# Reading an antibody interface on an SH3b domain-containing protein

The starting design is an antibody Fv, with chains VH and VL, set against an SH3b domain-containing protein from Micrococcaceae. Its structures and all binding outcomes here are computed predictions, with no measurements behind them.

Target sequence: MVSTPYGREPYVRVELPDLGTVDAKVRRWTKTRVLILWETEHHDKQSAWVPAEWVTRISRAESRWQDPYDL

Starting design: VH: EVQLQQSGAELVRPGASVKLSCTTSGFTFTDYHSHWVKQRPEQGLEWIGRLFPDEDDRKYDPKFQGKATITVDTSSNTAYLHLSSLTSEDTAVYYCDGRSKERSMDYWGPGTSVTVSS VL: DIVMTQSPSSLTVTTGEKVTMTCKSSQSLLFGYIKENFLTWYQQKPGQSPKLLIYWASTRASGVPDRFTGSGSGTDFTLSISGVQAEDLAVYYCQNNFDDDYTFGAGTKLELK

Computed backbone of the complex, before any changes:
Amino acid sequence: MVSTPYGREPYVRVELPDLGTVDAKVRRWTKTRVLILWETEHHDKQSAWVPAEWVTRISRAESRWQDPYDL
Amino acid sequence: EVQLQQSGAELVRPGASVKLSCTTSGFTFTDYHSHWVKQRPEQGLEWIGRLFPDEDDRKYDPKFQGKATITVDTSSNTAYLHLSSLTSEDTAVYYCDGRSKERSMDYWGPGTSVTVSS
Amino acid sequence: DIVMTQSPSSLTVTTGEKVTMTCKSSQSLLFGYIKENFLTWYQQKPGQSPKLLIYWASTRASGVPDRFTGSGSGTDFTLSISGVQAEDLAVYYCQNNFDDDYTFGAGTKLELK
Repeated sequence: MVSTPYGREPYVRVELPDLGTVDAKVRRWTKTRVLILWETEHHDKQSAWVPAEWVTRISRAESRWQDPYDL
Repeated sequence: EVQLQQSGAELVRPGASVKLSCTTSGFTFTDYHSHWVKQRPEQGLEWIGRLFPDEDDRKYDPKFQGKATITVDTSSNTAYLHLSSLTSEDTAVYYCDGRSKERSMDYWGPGTSVTVSS
Repeated sequence: DIVMTQSPSSLTVTTGEKVTMTCKSSQSLLFGYIKENFLTWYQQKPGQSPKLLIYWASTRASGVPDRFTGSGSGTDFTLSISGVQAEDLAVYYCQNNFDDDYTFGAGTKLELK
């Protein structure tokens, strides 16, 4: 289980089975799984471990949700 | 300002154990990942292990399995490195490296010198 | 363990010159799903603790002068210093941050003539 040592966490777009497309940050990963973080429209913080093949890298500018406290 | 403070130099006999401390100020301990690094005299850096306190997850380099143990006291924002069965190969400076969970910070302590002499 | 190989072991240069040093990993540090290389560079000046210099192979840490450039991908990485200054005298280490292994290279020592 690995994380970034420093700096802005990368953004990804993920297709979730029951939620559809979610734009999120990556907090941690293994070779096969990624821990994604995002907020719902009601500002509830969410996290999930997902298969790595479900994610597509996006820029922060492309993300529909942007952490307001990003560096 | 965030700072890491490390315990003072240790002079110990072969076969003994030591407990080195690393105390953080300026952020909550559960908000960062703790790494420990060894540097023998005139040598490079060796990664010992790390602690992710929010998952209670520890990992060690195989060379330090059975030698090193990382523990934490969250109430005092202190991580500890325990070294057992000391030999002359353990004579080194030991650094703690704190990496913020919020990904903005990478802090190194000043290092603790451990000298193992007969 | 992922083996990190740095070369050369030392460099001697004059101020104002460009220096280049390399770091090679035994396995790719590119996480293709995120398209990031999880390779970190540290600077350790004489008598000091290591200091984060570059992360994700090419992103300078806060406060690092732009004369420091990290580049490379996969298994081959380069640290370059354009216009070396006296304060750049240090040992430079690369570290794997990809596979929960966090191993360091042996370092490249930068010396001034």

Numbering runs sequentially along each chain, without an antibody scheme. VL lays CDR-L1 across target Trp29, Lys31 and Arg57, while VH brings two CDR-H2 acids to target Arg28. Both chains touch the target's N-terminal loop. This design begins as the current lead, and each variant is built on and compared with the lead of the moment.

## 1. VH 103 and VL 100

What follows from asparagine in place of VH Arg103, which grazes target Leu71, and glutamate in place of VL Asp100, which rests on target Met1?

Predicted binding is reduced. The variant has no reliable pose, so contacts cannot explain why.

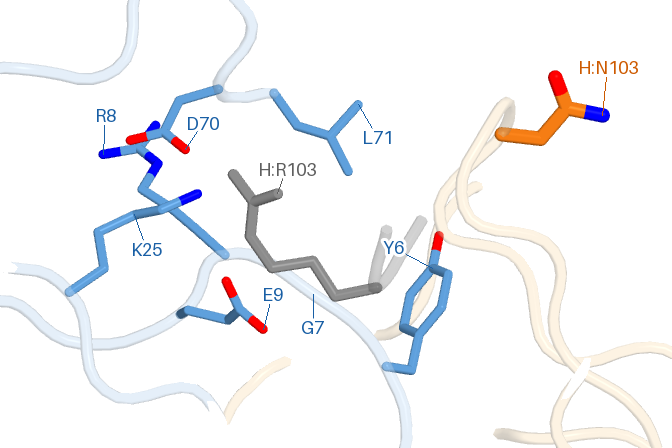
Asparagine (new, orange) in place of VH Arg103 (old, gray), overlaid on the earlier pose near target Tyr6, Arg8 and Leu71 (blue). These views use one predicted model apiece and draw its polar contacts as dashes; some don't hold up in repeat predictions, and the text doesn't count them.

## 2. VH 54 and 103, VL 33

VH Asp54 forms a salt bridge with target Arg28, VH Arg103 brushes target Leu71, and VL Tyr33 lies against target Ala52 and Glu53. How do glutamate, histidine and histidine, respectively, fare in their place?

The variant underperforms in silico, and its placement is uncertain. A longer acid might misalign the salt bridge, or a smaller ring cover less of the helix.

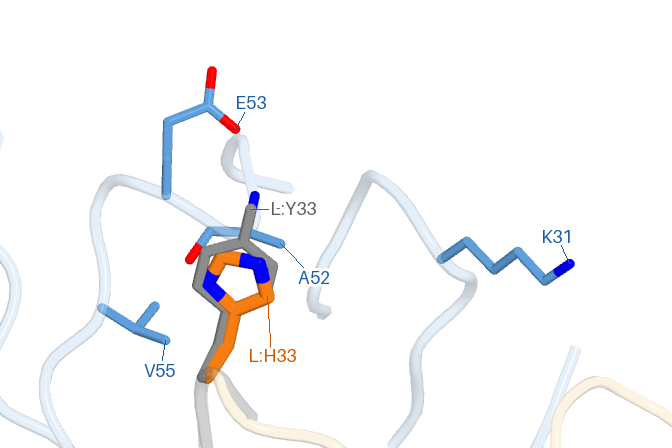
Histidine in place of VL Tyr33, near target Ala52 and Glu53.

## 3. VH 103 and VL 98

What about histidine in place of VH Arg103 and tyrosine in place of VL Phe98? The arginine skims target Leu71, and the phenylalanine target Val2 and Trp29.

The pair scores below the current lead. No dependable pose emerges to show why.

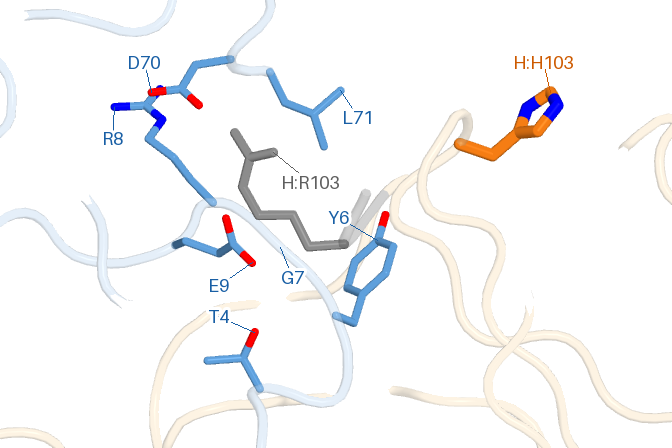
Histidine in place of VH Arg103, overlaid on the earlier pose near target Tyr6 and Leu71.

## 4. VH 52, VL 34 and 97

VH Phe52 leans on target Arg28, the VL Ile34 backbone hydrogen-bonds to target Arg57, and VL Asn97 touches target Pro5. What happens with isoleucine, leucine and glutamate in their respective places?

The combination is predicted to be damaging and leaves the pose unresolved. Losing a flat ring beside arginine is one possible cost.

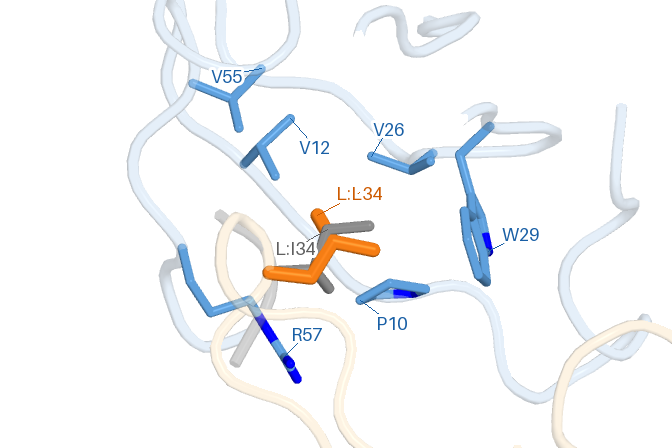
Leucine in place of VL Ile34, near target Val26, Trp29 and Arg57.

## 5. VL 34

What does leucine in place of VL Ile34, the backbone partner of target Arg57, do alone?

Predicted binding is improved, and this variant becomes the current lead. Leucine keeps the hydrogen bond and adds packing against target Val26 and Trp29, although VL Trp56 loses its packing with target Thr4. Branching farther from the backbone probably helps leucine reach this hydrophobic patch. The previous setback therefore likely involves the other replacements.

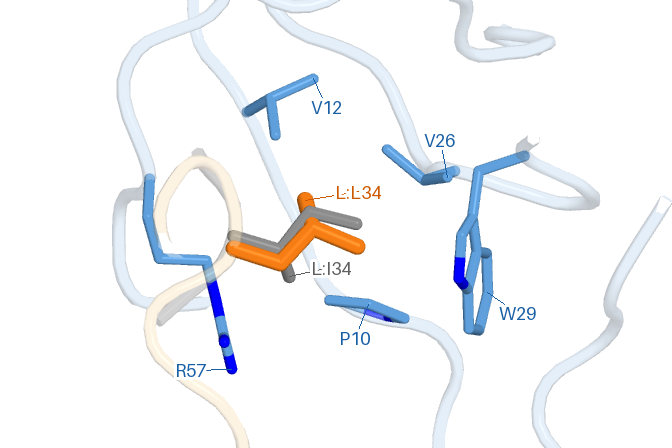
Leucine in place of VL Ile34, beside target Pro10, Val26 and Trp29.

## 6. VH 103 and VL 98

VH Arg103 now packs against target Leu71, while VL Phe98 grazes target Val2 and Lys31. How do histidine and tyrosine in their respective places fare here?

The variant scores below the current lead. Histidine hardly reaches Leu71, and tyrosine only brushes Val2 and Trp29. Arginine's lost reach may matter, though neither replacement is isolated.

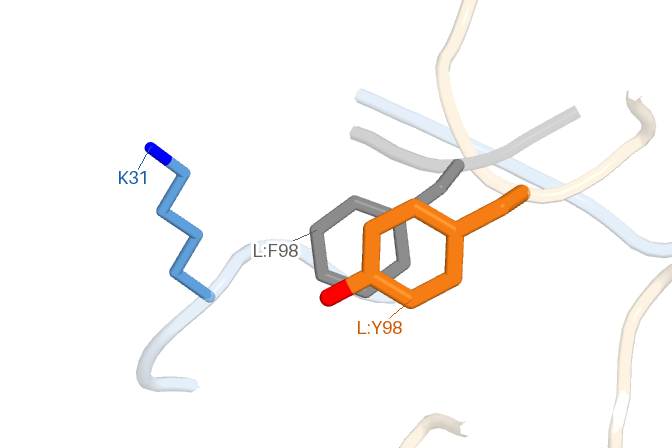
Tyrosine in place of VL Phe98, near target Lys31.

## 7. VH 31

Does asparagine in place of VH Asp31, which has no lasting target contact, make a difference?

Predicted binding is essentially unchanged, and the current lead stays. Asparagine also finds no steady partner, while VH Ser104 picks up target Arg8. The charge seems to matter little in this pose.

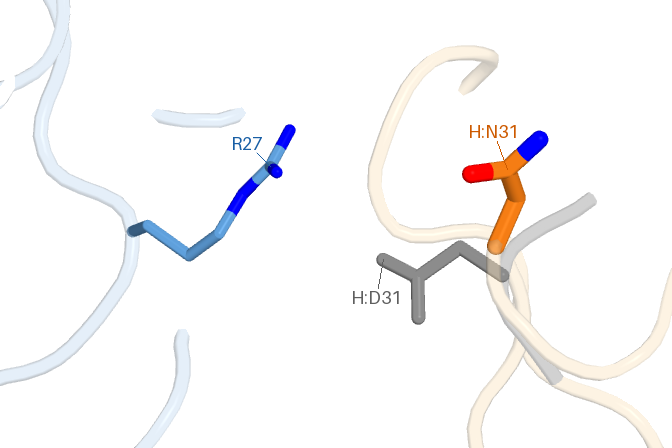
Asparagine in place of VH Asp31, near target Arg27.

## 8. VL 55 and 102

VL Tyr55, a framework residue, rests on target Tyr6 and Gly7, and VL Tyr102 skims target Met1, Val2 and Ser3. What comes of aspartate in place of Tyr55 and phenylalanine in place of Tyr102?

The pair is predicted to destabilize the complex severely, with no credible pose. A small acid plausibly cannot supply the ring's packing surface, though the lost hydroxyl at 102 may also count.

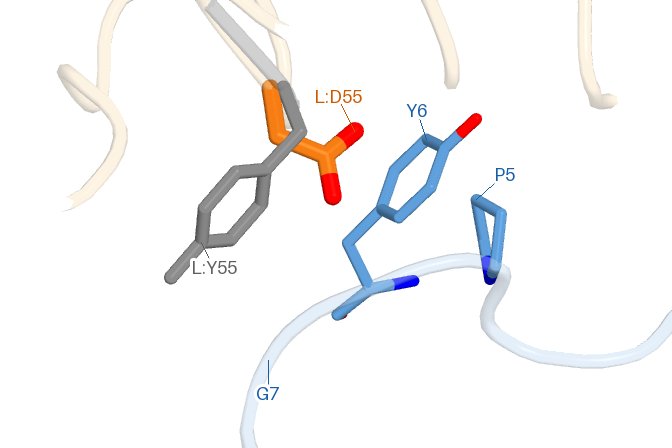
Aspartate in place of VL Tyr55, overlaid on the earlier pose near target Pro5, Tyr6 and Gly7.

## 9. VH 106 and VL 34

How does the design take threonine in place of VH Asp106, which touches target Tyr6, and arginine in place of VL Leu34, which meets target Val26, Trp29 and Arg57?

It underperforms badly in silico and has no settled placement. Arginine would bring positive charge to a hydrophobic patch beside Arg57, a likely mismatch, but threonine may contribute too.

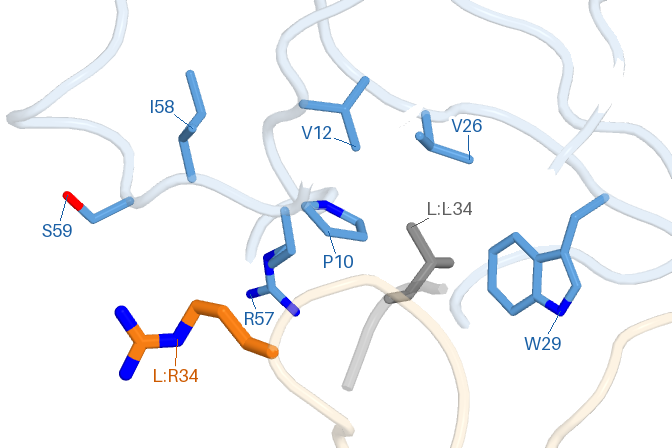
Arginine in place of VL Leu34, overlaid on the earlier pose near target Val26, Trp29 and Arg57.

## 10. VH 52 and 57, VL 31

VH Phe52 contacts target Arg28, VH Asp57 contacts target Met1, and VL Phe31 sits against target Trp29, Lys31 and Val34. What do tryptophan, leucine and tyrosine do in their respective places?

Predicted binding is sharply reduced, and the pose is unreliable. Either enlarged aromatic side chain could crowd its site, but the three effects cannot be separated.

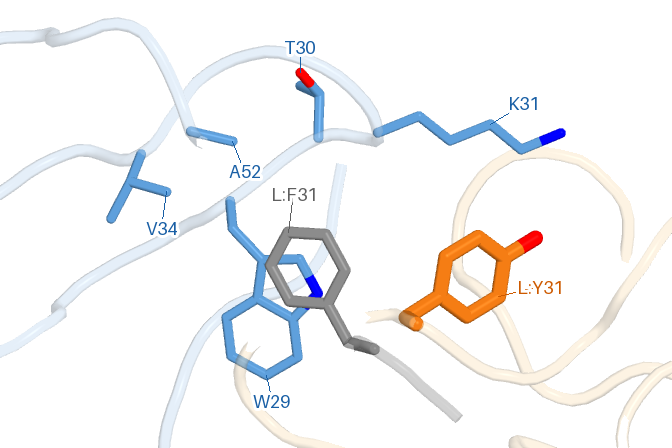
Tyrosine in place of VL Phe31, near target Trp29, Lys31 and Val34.

## 11. VH 32 and VL 56

What results from arginine in place of VH Tyr32, which has no steady contact, and phenylalanine in place of VL Trp56, which lightly touches target Thr4, Pro5, Tyr6 and Arg8?

The pair is predicted to be advantageous and becomes the current lead. The pose shifts: Phe56 packs against target Pro5 and Pro10, while Arg32 just brushes target Ser3. VL Phe38 gains target Val2 and Thr4, and VL Tyr55 gains Pro5, as some packing with target Tyr6 and Gly7 disappears. A smaller ring may settle better against the prolines, though the credit belongs to the pair.

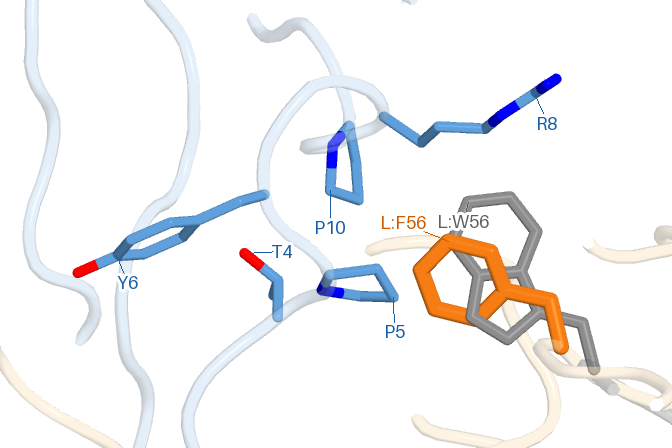
Phenylalanine in place of VL Trp56, near target Pro5 and Pro10.

## 12. VH 52 and VL 55

VH Phe52 now touches target Met1 and Arg28, while VL Tyr55 packs against target Pro5 and Arg8 and hydrogen-bonds to the latter. How do tryptophan in place of Phe52 and asparagine in place of Tyr55 compare?

They score far below the current lead, without a trustworthy pose. Extra bulk at 52 or the missing ring at 55 could be responsible.

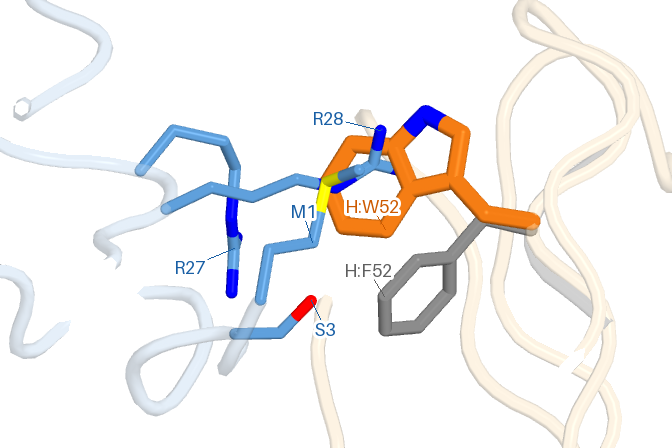
Tryptophan in place of VH Phe52, overlaid on the earlier pose near target Met1 and Arg28.

## 13. VH 33, VL 97 and 98

VH His33 now lacks a steady partner, VL Asn97 grazes target Val2 and Trp29, and VL Phe98 rests on Trp29. What happens with asparagine, glutamate and tyrosine in their respective places?

The variant outperforms the current lead in silico and succeeds it. Asn33 hydrogen-bonds to target Ser3 and Arg28, as histidine did at the start, while Glu97 and Tyr98 keep their predecessors' contacts. The restored bonds are a plausible cause, though untested alone. Both VL replacements appeared in earlier setbacks, so accompanying changes or pose seem to matter.

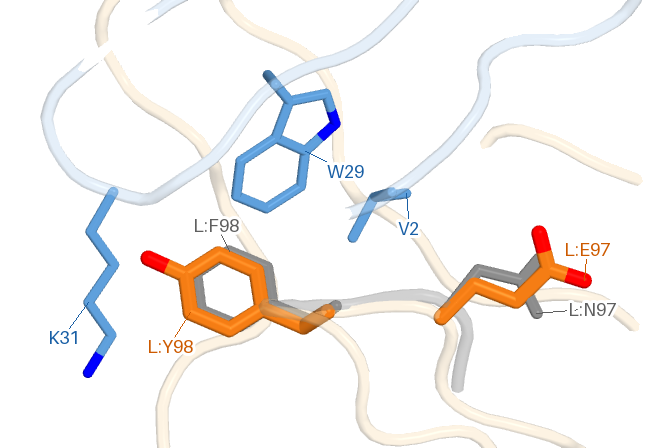
Glutamate in place of VL Asn97 and tyrosine in place of VL Phe98, near target Val2, Trp29 and Lys31.

## 14. VH 103 and 105, VL 100

VH Arg103 skims target Leu71, VH Met105 has no lasting contact, and VL Asp100 packs against target Met1 and hydrogen-bonds to its backbone. What follows from histidine, proline and glutamate in their respective places?

The set is predicted to destabilize the complex. Glutamate still holds Met1, but neither VH replacement engages the target. Despite new contacts elsewhere, VH Glu55 loses its salt bridge to target Arg28 and VL Tyr102 its bond to Met1, which may explain the decline.

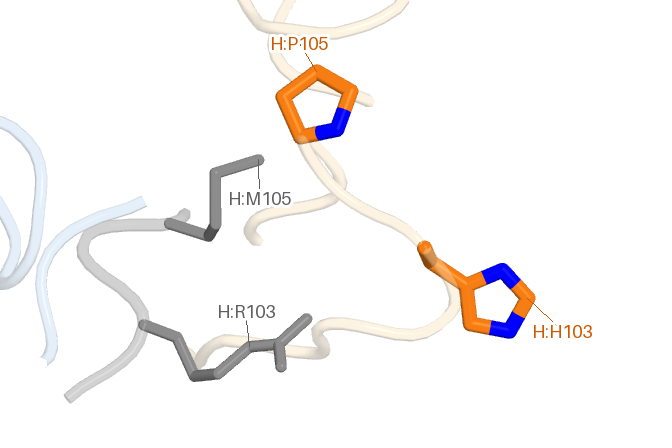
Histidine in place of VH Arg103 and proline in place of VH Met105, with the old binder overlaid on the new pose and no target residue near enough to draw.

## 15. VL 33 and 34

What about valine in place of VL Tyr33, which covers target Ala52 and Glu53, and isoleucine in place of VL Leu34, which meets target Pro10, Val26, Trp29 and Arg57?

Predicted binding is greatly reduced, with the placement left uncertain. Isoleucine undoes an earlier gain, and valine probably covers less of the helix.

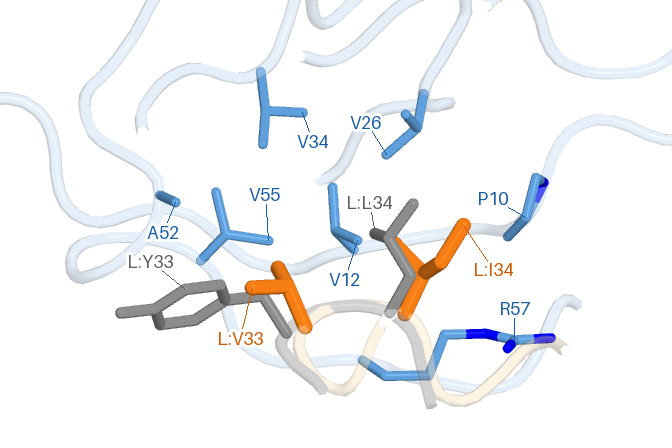
Valine in place of VL Tyr33 and isoleucine in place of VL Leu34, near target Pro10, Val26 and Ala52.

## 16. VH 31 and 103

VH Asp31 now hydrogen-bonds through its backbone to target Tyr6, and VH Arg103 brushes target Leu71. How do asparagine in place of Asp31 and histidine in place of Arg103 fare?

The pair is predicted to be highly damaging. Asparagine only grazes Tyr6, histidine has no steady partner, and the VH Glu55 salt bridge and VL Tyr102 hydrogen bond both disappear. Asparagine was tolerated earlier, so histidine or the changed setting may be responsible.

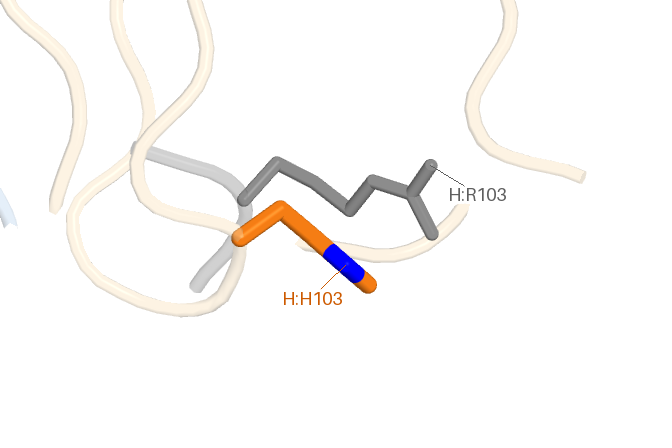
Histidine in place of VH Arg103, with no target residue near enough to draw.

## 17. VL 100

What does glutamate in place of VL Asp100, which holds target Met1, do by itself?

It scores below the current lead. The Met1 contacts survive, and VH Arg50 and Phe52 gain contacts with target Met1 and Val2, respectively. However, VH Glu55 loses its salt bridge to target Arg28, VH Asp31 its bond to target Tyr6, and VL Leu34 its packing with target Trp29. One extra methylene may displace the N-terminus enough to disturb distant contacts.

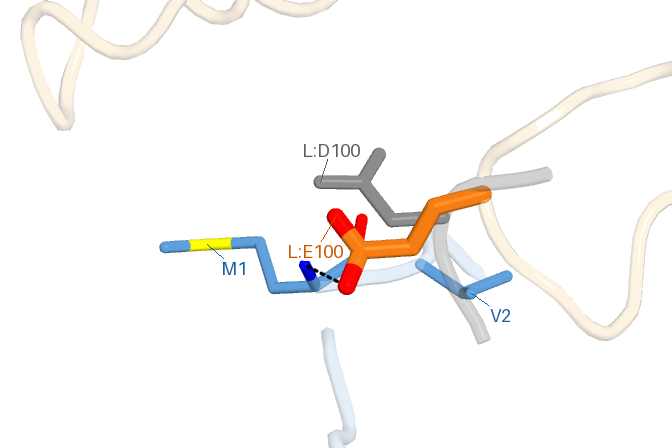
Glutamate in place of VL Asp100, beside target Met1 and Val2.

## 18. VH 103, VL 100 and 101

VH Arg103 grazes target Leu71, VL Asp100 bonds to target Met1, and VL Asp101 has no steady contact. What comes of histidine, glutamate and tyrosine in their respective places?

The variant underperforms heavily in silico. Histidine skims Leu71, glutamate only brushes Met1 and Val2, and tyrosine finds no partner. New contacts from VH Asn33, Arg50 and Phe52 apparently cannot offset losses that again include the VH Glu55 salt bridge and the packing of VL Leu34 against target Trp29.

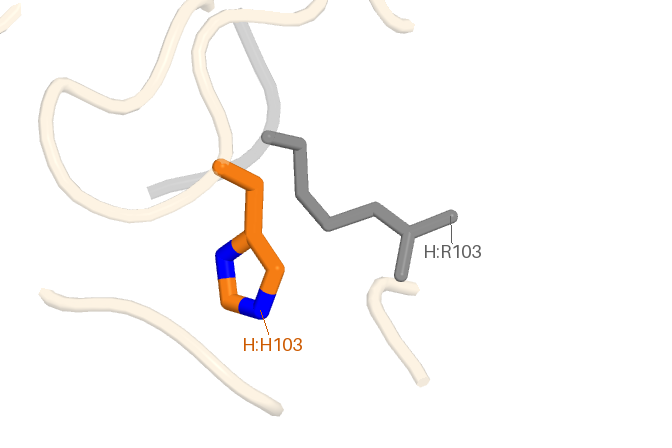
Histidine in place of VH Arg103, with no target residue close enough to show.

## The resulting design and what the predictions favor

Variant 13 is the best overall, carrying VH Arg32 and Asn33 with VL Leu34, Phe56, Glu97 and Tyr98. Its predicted binding is far better than that of the start, and its modelled interface is moderately confident.

Final design: VH: EVQLQQSGAELVRPGASVKLSCTTSGFTFTDRNSHWVKQRPEQGLEWIGRLFPDEDDRKYDPKFQGKATITVDTSSNTAYLHLSSLTSEDTAVYYCDGRSKERSMDYWGPGTSVTVSS VL: DIVMTQSPSSLTVTTGEKVTMTCKSSQSLLFGYLKENFLTWYQQKPGQSPKLLIYFASTRASGVPDRFTGSGSGTDFTLSISGVQAEDLAVYYCQNEYDDDYTFGAGTKLELK

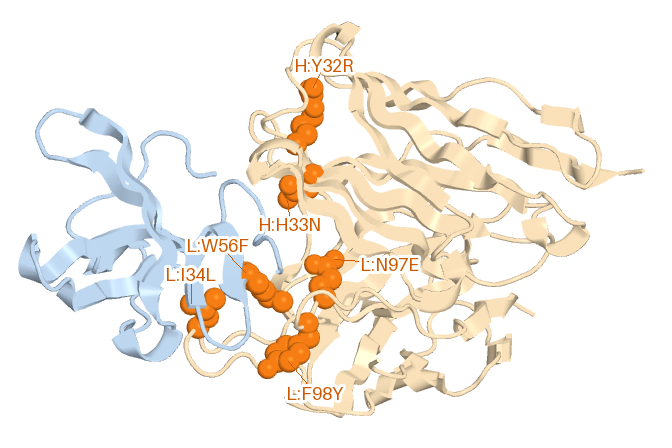
The whole final complex, with the target pale blue, the binder pale orange and side chains that differ from the start as orange spheres.

The predictions favor hydrophobic cover around target Trp29: leucine at VL 34, the only gain traced to a single replacement, supported by aromatic rings at VL 31, 38 and 98. Rings at VL 55 and 56 suit target Pro5, and VL Tyr33 covers the short helix.

The target's basic residues pair with acids: Arg28 with VH Asp54 and Glu55, Lys31 with VL Asp99, and Arg57 with VL Glu36. Arg28 also takes packing from VH Phe52 and a hydrogen bond from VH Asn33. At target Met1, the shorter aspartate is preferred at VL 100.

The predictions argue against lengthening that acid and, more tentatively because these changes came in groups, against positive charge at VL 34, small polar residues at VL 55, and replacing VH Phe52 or Arg103.